# Reading a minibinder's interface on an N-acetyltransferase

The target was a putative phosphinothricin N-acetyltransferase from Rhodobacterales, possibly one domain of it. Enzymes of this name acetylate the herbicide phosphinothricin.

Target sequence: MTVIRPVRSEDVASIAGILNPIISDTTITFTPTPLSEADLLKALSENERQERPYLIADRDGSVVGYAKLGPFRSGAGYARTAEITVHVAPEWHGRGIGRALVEALVAQARATGVHSLIAGVSAENANAIKFHEKLGFAHVGLIPEAGYKFDRYIDLVLMQKFV

The starting binder was a 77-residue minibinder.

Starting sequence: MLIVTGRYDPETDEYVVIVERGDRVTTLRMNRKELEAYAAEARRRGRPGKDIAAALIDAAALAAEEGRSVTYAVLDD

Predicted structure:
Amino acid sequence: MTVIRPVRSEDVASIAGILNPIISDTTITFTPTPLSEADLLKALSENERQERPYLIADRDGSVVGYAKLGPFRSGAGYARTAEITVHVAPEWHGRGIGRALVEALVAQARATGVHSLIAGVSAENANAIKFHEKLGFAHVGLIPEAGYKFDRYIDLVLMQKFV
Amino acid sequence: MLIVTGRYDPETDEYVVIVERGDRVTTLRMNRKELEAYAAEARRRGRPGKDIAAALIDAAALAAEEGRSVTYAVLDD
Repeated sequence: MTVIRPVRSEDVASIAGILNPIISDTTITFTPTPLSEADLLKALSENERQERPYLIADRDGSVVGYAKLGPFRSGAGYARTAEITVHVAPEWHGRGIGRALVEALVAQARATGVHSLIAGVSAENANAIKFHEKLGFAHVGLIPEAGYKFDRYIDLVLMQKFV
Repeated sequence: MLIVTGRYDPETDEYVVIVERGDRVTTLRMNRKELEAYAAEARRRGRPGKDIAAALIDAAALAAEEGRSVTYAVLDD
């Protein structure tokens, strides 16, 4: 049984265990340095202060994934558009955990007046593009060479879901 | 999948618990006095161990009473 729940400060080590390999090994993020537990605690506190969801997938007491909403852009006129981030530990892919995290975020977005969600997806991540498409995100743009990592430029795909 | 969301609605001055089961959506709205009575009873029951849906509804209501917006879900596999 997998329970989707709000993040706790005790989850930061598990979140780091999911996120830091992504930072080191992939083009999903452009941050070159792994995040410390202190960095993650600051991020959790900021999401809580902004009243933005940060959800954990808890399978039998283990953190197997997380997802969050963050700001799309600064300014009060953008407050109803949120950026979505979803990560599932690789050994747990293909079990509906990512979908459950997104559906929970959509429910909270709908309940709190968020109008749409934006995912910024590396063009090299075909699985993430398909994942978002299956969940009702439409391709709304491509920003050529927006990212730089591993001594090369990477295109950014923008995808949008109205809630 | 079961999804439970708790929040405060400042436009109506109400506390809202939304329960989604597939396409079915049920909304519980409470004023402050109703929520305080609910929260007192939920705290007296403690953590329900046998009915995950009731446990999540209580948790969402308790979080809303504390002024938080929260979402819980259960994925059966």

Every structure and every binding verdict below was computed; none was measured.

In the starting model, the binder's strand 4 lay along the target's first strand. Binder Ala73 and Leu75 made backbone-to-backbone hydrogen bonds with the target's Ile4 and Thr2, while binder Tyr72 rested on the target's Arg5 and Pro6. Leu75 also reached the target's Gly96, Ile97 and Ala100. Nearby, binder Met1 and Ile3 met the helix carrying the target's Ala100 and Glu103, and binder Ser69 and Thr71 held the target's Gln108. At the end of the chain, binder Asp77 formed a salt bridge with the target's Arg59.

## 1. Leu62→Glu

Leu62 sat on the binder's helix 2 and made no steady contact with the target. The swap replaced a greasy side chain with a negatively charged one.

Leu62→Glu appeared beneficial to predicted binding, and it was carried forward into the baseline. Glu62 made no steady contact with the target either, so the contacts leave this gain unexplained.

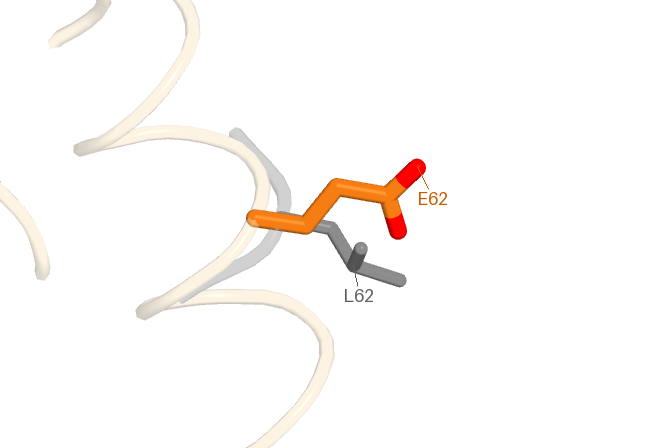
Close-up of Leu62→Glu, with the old side chain gray and the new one orange; no target residue is close enough to be drawn. Each close-up shows one of several predicted models, with close polar atoms joined by dashes; some don't hold up in repeat predictions, and the text doesn't count them.

## 2. Gly6→Ala

Gly6, on the binder's strand 1, had no steady target contact. The swap added a single methyl group next to Arg7, which was bonded to the backbone of the target's Ala111.

The predicted affinity showed a decline from the baseline, which stayed as it was. Ala6 touched nothing on the target, but Arg7 lost its hold on Ala111 and Thr71 lost its backbone hydrogen bond to Gln108. Binder Ile3 gained the target's Ala104. Those losses may account for the decline.

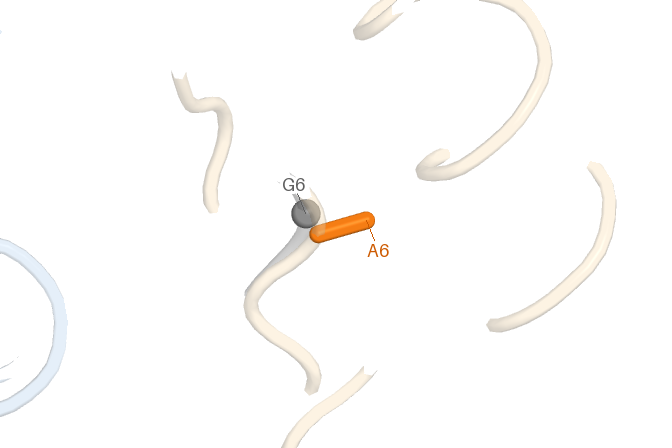
Close-up of Gly6→Ala; no target residue is close enough to be drawn.

## 3. Ser69→Pro

Ser69 lay in the loop before strand 4, where its backbone hydrogen-bonded to the target's Gln108. Its side chain added no steady contact.

The binder bearing Ser69→Pro was predicted to underperform the baseline, and the swap was not kept. Pro69 preserved the backbone bond and gained contact with the target's Ala111 and Thr112. Binder Arg68 also picked up a salt bridge with the target's Glu48. Against that, Arg7 again let go of Ala111. The added contacts did not pay off, and the model doesn't show clearly why.

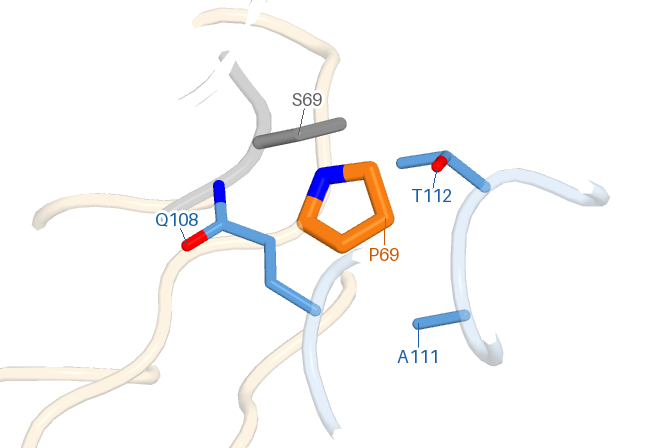
Close-up of Ser69→Pro with the target's Gln108, Ala111 and Thr112.

## 4. Leu2→Val, Arg47→Glu, Asp51→Met and Ser69→Pro

This variant tried proline at 69 again, alongside three other swaps. Leu2 on strand 1 and Arg47 and Asp51 on helix 2 all lacked steady target contacts; Ser69 had its backbone bond to Gln108.

The binder with these four swaps was predicted to outbind the baseline, and all four were carried forward. Met51 now met the target's Met1 and Val3, and Glu47 met Met1. Pro69 made the same contacts as before. Trading a charge for a greasy side chain at 51 probably suited those two nonpolar neighbors, but the swaps arrived together and the gain can't be assigned to any one of them.

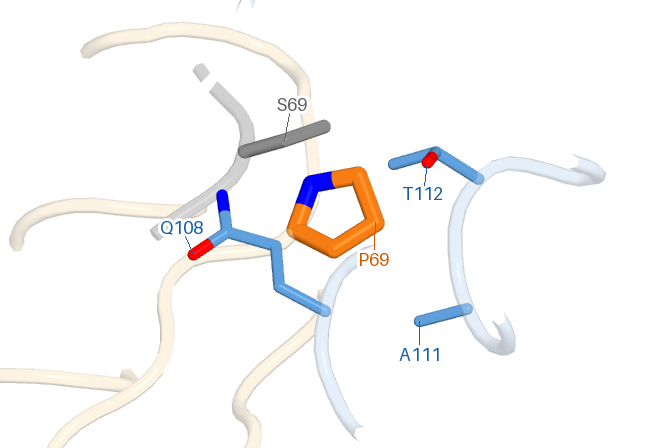
Close-up of Ser69→Pro in the four-swap variant, with the target's Gln108, Ala111 and Thr112.

## 5. Gly6→Ala and Met51→Phe

Gly6 still had no steady target contact. Met51, on helix 2, was resting against the target's Met1 and Val3.

Here both swaps were examined together, and predicted binding was enhanced by them; both joined the baseline. Phe51 kept Met1 and Val3, and binder Thr71 gained a side-chain hydrogen bond to Gln108. A large aromatic ring may fill this nonpolar spot well. Ala6 had looked unfavorable alone in an earlier background, but this pairing doesn't separate the two contributions.

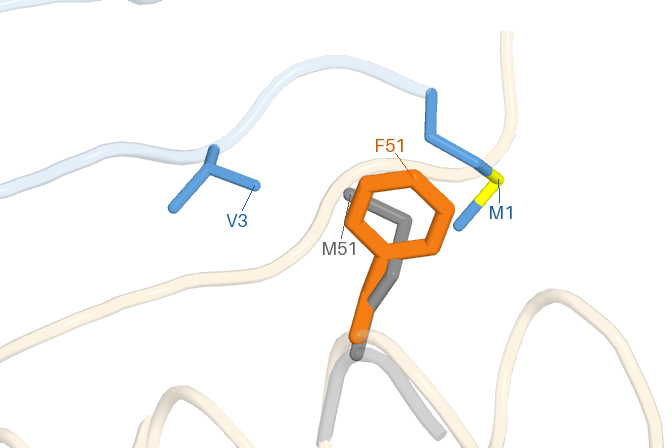
Close-up of Met51→Phe with the target's Met1 and Val3.

## 6. Arg68→Met, Ala73→Ser, Asp76→Ser and Asp77→Asn

Arg68 formed a salt bridge with the target's Glu51. Ala73 paired through its backbone with Ile4, and Asp76 leaned on Met1. Asp77 bonded to Thr2, through both that residue's backbone and its side chain, and formed a salt bridge with Arg59.

Together, the four swaps appeared detrimental to predicted binding, and the baseline held. Most contacts survived, and Asn77 even hydrogen-bonded to Thr2, Arg59 and Asp60. What disappeared were the two salt bridges, since neither Met68 nor Asn77 carries a charge. That is a plausible cause, though the swaps were not separated.

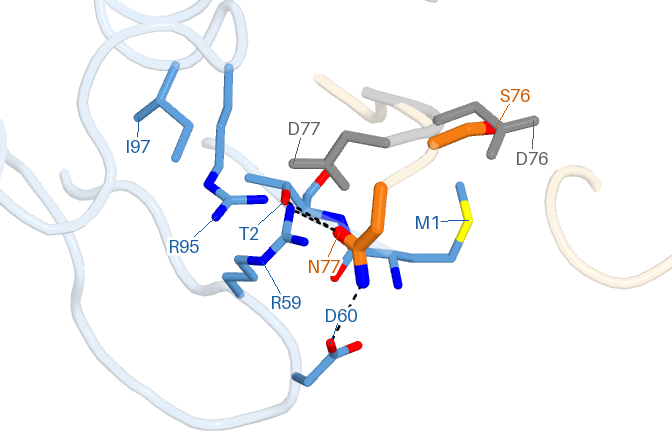
Close-up of Asp77→Asn and Asp76→Ser with the target's Met1, Thr2, Arg59, Asp60, Arg95 and Ile97.

## 7. Glu20→Arg, Phe51→His, Arg68→Glu and Leu75→Phe

Glu20, on strand 2, grazed the target's Ala107 and Arg110. Phe51 sat on Met1 and Val3, Arg68 paired with Glu51, and Leu75 bonded to Thr2 through its backbone while covering Thr2 and Ile97.

The predicted affinity showed a large decline from the baseline, which was retained. Arg20 now faced the target's Arg110 and Glu68 faced Glu51, like charge against like in both places. His51 kept Met1 but lost Val3. Phe75 gained Gly96 and Ala100. The likeliest reason is charge repulsion, which the extra contacts at 75 did not offset.

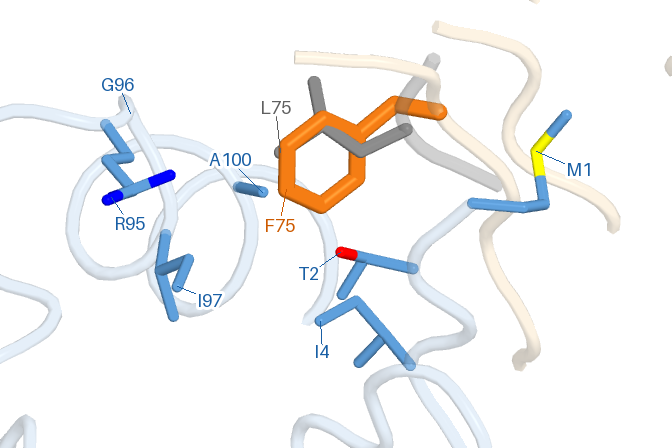
Close-up of Leu75→Phe with the target's Met1, Thr2, Ile4, Arg95, Gly96, Ile97 and Ala100.

## 8. Val74→Ala and Leu75→Phe

Phenylalanine at 75 came up again, this time with a smaller residue beside it. Val74 only grazed the target's Met1 and Thr2; Leu75 had its backbone bond to Thr2 and its contact with Ile97.

The binder bearing both swaps was predicted to underperform the baseline, so neither was kept. Phe75 again reached Gly96, Ile97 and Ala100, and Ala74 touched Met1 and Val3. Elsewhere, Arg68 lost its salt bridge with Glu51 and Pro48 came away from Met1. The larger ring may have disturbed its surroundings, although Ala74 could share the blame.

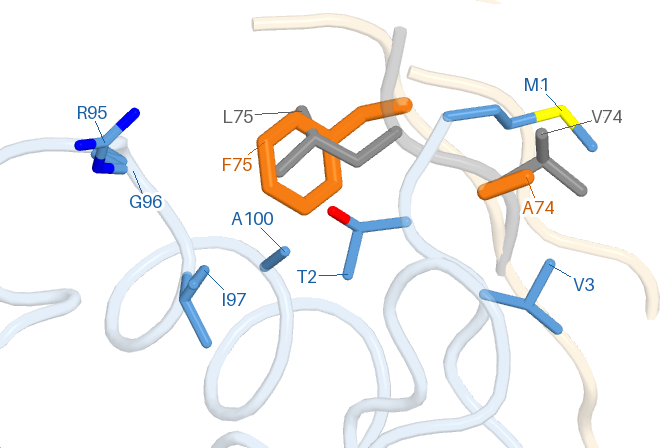
Close-up of Leu75→Phe and Val74→Ala with the target's Met1, Thr2, Val3, Arg95, Gly96, Ile97 and Ala100.

## 9. Val70→Thr, Tyr72→Asp, Asp76→Asn and Asp77→Ser

Val70 brushed the target's Pro6 and Gln108, and Tyr72 covered Arg5 and Pro6. Asp76 touched Met1, and Asp77 held Thr2 and Arg59.

The binder with these four swaps was predicted to underperform the baseline by a wide margin, and it was dropped. The model could not place it reliably on the target, so there are no new contacts to read. Losing the aromatic ring at 72 and the charge at 77 may both have hurt.

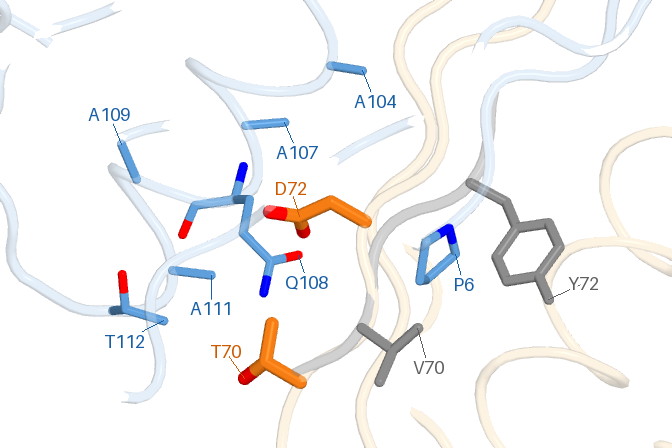
Tyr72→Asp and Val70→Thr, laid onto the earlier design's pose, with the target's Pro6, Ala104, Ala107, Gln108, Ala109, Ala111 and Thr112.

## 10. Glu20→Asp and Asp76→Ala

Glu20 grazed Ala107 and Arg110 on the target, and Asp76 rested on Met1.

Here the two swaps were examined together, and predicted binding was essentially unaffected by them; the baseline stayed put. Asp20 fell short of any steady contact, while Ala76 still met Met1. Asp77 lost its hydrogen bonds to Thr2 without a visible penalty. The negative charge at 76 therefore seems dispensable.

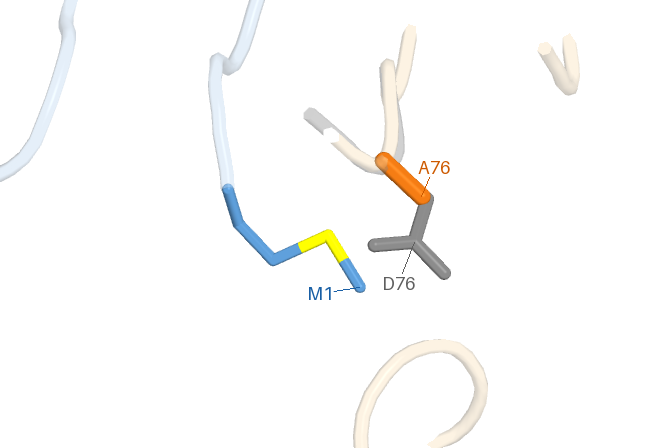
Close-up of Asp76→Ala with the target's Met1.

## 11. Ile3→Glu, Glu20→Val, Val74→Phe and Leu75→Gln

Ile3 rested against the target's Glu103, and Glu20 grazed Ala107 and Arg110. Val74 lightly met Met1 and Thr2, and Leu75 covered Thr2 and Ile97.

This combination appeared strongly detrimental to predicted binding and was discarded. No dependable placement on the target emerged. Glu3 would have put a negative charge where Ile3 had met Glu103, and Gln75 a polar group where Leu75 had met Ile97; either could have contributed.

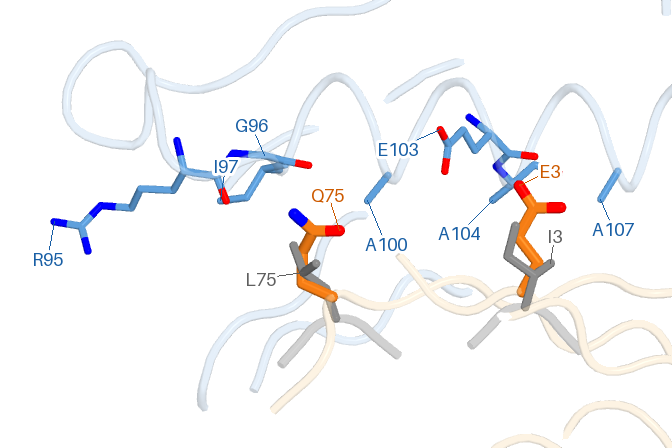
Leu75→Gln and Ile3→Glu, laid onto the earlier design's pose, with the target's Arg95, Gly96, Ile97, Ala100, Glu103, Ala104 and Ala107.

## 12. Lys50→Arg and Ala54→Lys

Both residues sat on helix 2 without steady target contacts. One swap kept a positive charge; the other introduced one.

The predicted affinity showed no real departure from the baseline, which was left unchanged. Arg50 and Lys54 stayed clear of the target as well, which fits the flat result.

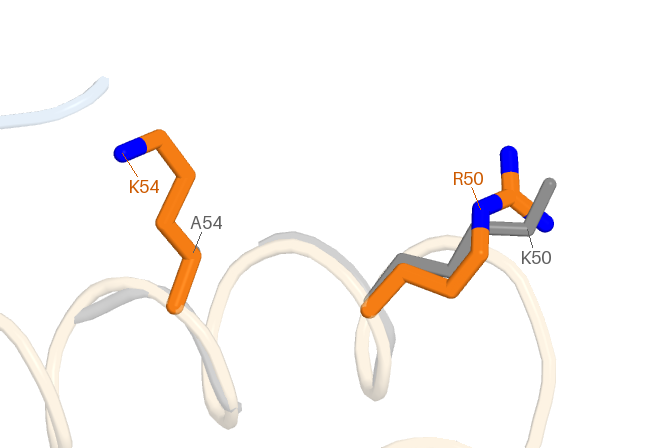
Close-up of Lys50→Arg and Ala54→Lys; no target residue is close enough to be drawn.

## 13. Pro69→Ser and Leu75→Ile

Pro69 held Gln108 through its backbone and touched Ala111 and Thr112. Leu75 covered Thr2 and Ile97 beside its backbone bond to Thr2.

The binder bearing both swaps was predicted to underperform the baseline, and neither was adopted. Ser69 kept the backbone bond but lost Ala111 and Thr112. Ile75 exchanged Ile97 for Ile4 and Ala100, and Arg68 lost its salt bridge with Glu51. The lost contacts may explain the drop, but the two positions can't be separated.

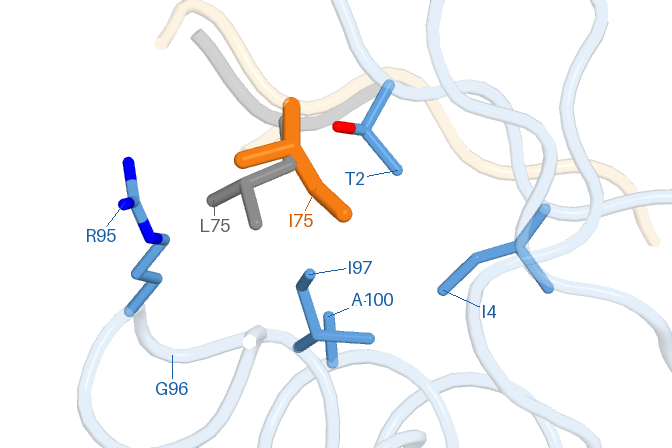
Close-up of Leu75→Ile with the target's Thr2, Ile4, Arg95, Gly96, Ile97 and Ala100.

## 14. Tyr72→Glu

Tyr72, on strand 4, lay against the target's Arg5 and Pro6. This variant changed it alone, replacing an aromatic ring with a negatively charged chain.

The binder with Tyr72→Glu was predicted to fall far below the baseline, and it was rejected. The model no longer gave a trustworthy pose. With nothing else changed, the loss belongs to this position: a charge near Arg5 evidently did not make up for the missing ring.

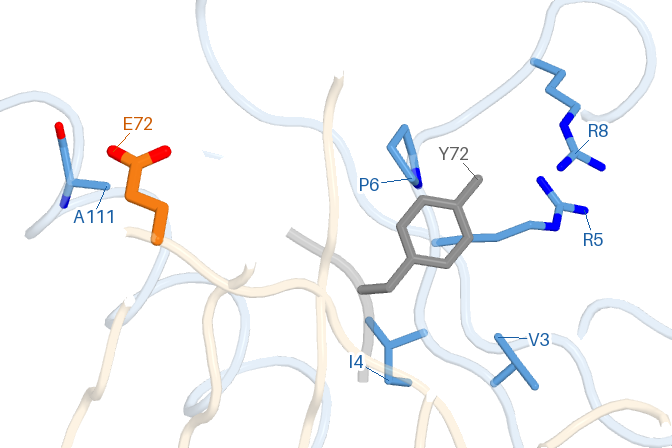
Tyr72→Glu, laid onto the earlier design's pose, with the target's Val3, Ile4, Arg5, Pro6, Arg8 and Ala111.

## 15. Phe51→Leu and Tyr72→Leu

Phe51 met Met1 and Val3, and Tyr72 met Arg5 and Pro6. Both swaps kept a greasy side chain but removed an aromatic ring.

Here predicted binding was greatly diminished by the pair, and the baseline stood. Yet Leu51 and Leu72 touched the same target residues as their predecessors. Arg68 did lose its salt bridge with Glu51. Leucine's lack of an aromatic ring may matter at one or both positions.

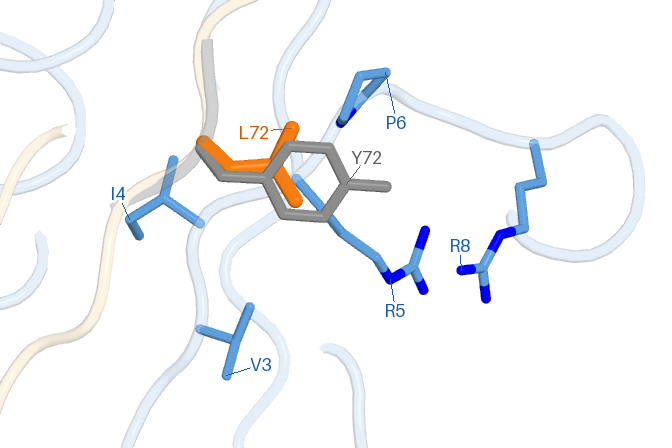
Close-up of Tyr72→Leu with the target's Val3, Ile4, Arg5, Pro6 and Arg8.

## 16. Glu20→Tyr, Val70→Leu, Tyr72→Glu and Asp77→Glu

Glu20 and Val70 made only light contact with the target, Tyr72 covered Arg5 and Pro6, and Asp77 held Thr2 and Arg59.

The four swaps together appeared severely detrimental to predicted binding, and none was kept. Again the model found no reliable pose. Glu72 had already proved costly by itself in this same baseline, so it is probably enough to explain the result; the other three remain unresolved.

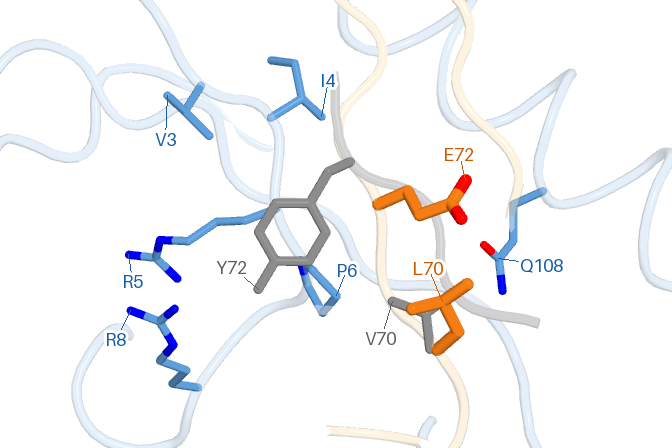
Tyr72→Glu and Val70→Leu, laid onto the earlier design's pose, with the target's Val3, Ile4, Arg5, Pro6, Arg8 and Gln108.

## 17. Glu62→Gln

Glu62, on helix 2, now skimmed the target's Pro6. The swap removed its charge while keeping it polar and similar in size.

The predicted affinity showed no meaningful departure from the baseline, and Glu62 stayed. Gln62 skimmed Pro6 in the same way. Arg68 lost its salt bridge with Glu51, again without an evident cost. The charge at 62 seems unnecessary here.

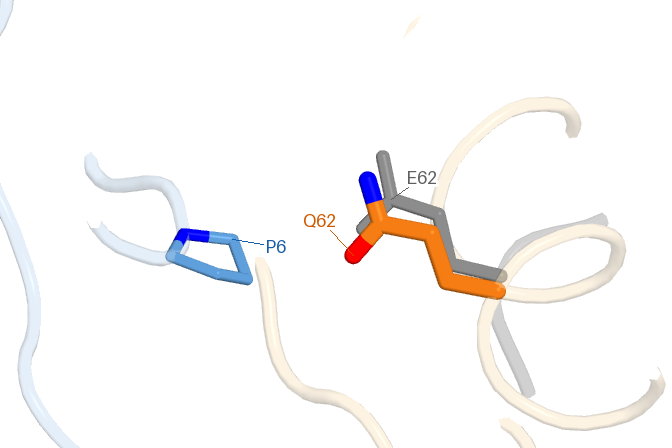
Close-up of Glu62→Gln with the target's Pro6.

## What this target wants from a binder

The best design was the one reached with Gly6→Ala and Met51→Phe. It also carried Leu2→Val, Arg47→Glu, Leu62→Glu and Ser69→Pro, and was predicted to bind far better than the start.

Final sequence: MVIVTARYDPETDEYVVIVERGDRVTTLRMNRKELEAYAAEARRRGEPGKFIAAALIDAAAEAAEEGRPVTYAVLDD

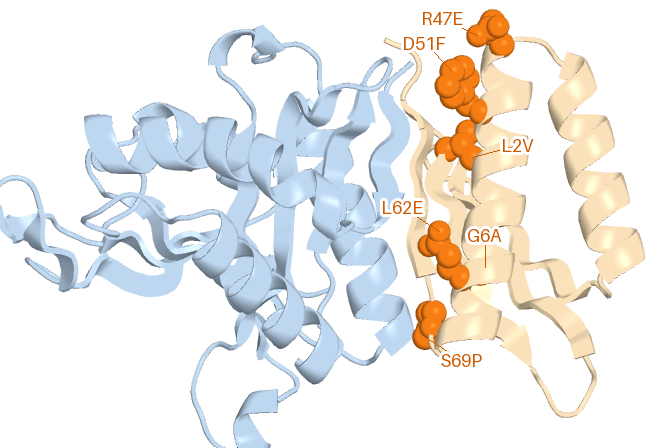
The whole final complex, with the target pale blue, the binder pale orange and the side chains that differ from the start as orange spheres.

The predictions favor a binder whose strand 4 pairs with the target's first strand, with the right side chains along it. Position 72 gave the clearest lesson: keep tyrosine against Arg5 and Pro6. Glutamate failed there alone, and aspartate and leucine failed in combinations. Position 75 favors leucine near Thr2 and Ile97; phenylalanine, isoleucine and glutamine all appeared in losing variants, though never alone.

Position 51 favors a large nonpolar side chain, best as phenylalanine, against Met1 and Val3. Histidine and leucine did poorly there in company. Position 3 probably wants to stay nonpolar, since a glutamate would approach the target's Glu103.

Charge should complement the target: arginine at 68 faces Glu51 and aspartate at 77 faces Arg59. Replacements at both accompanied losses, but always among other swaps, and the 68 salt bridge vanished once without harm. At 20, avoid a positive charge near Arg110.

Proline at 69 depends on its setting: it lost alone, then won alongside other changes. Alanine at 6 showed the same pattern. Position 62 favors a polar residue over leucine, with or without charge, while 50 and 54 appear free to vary.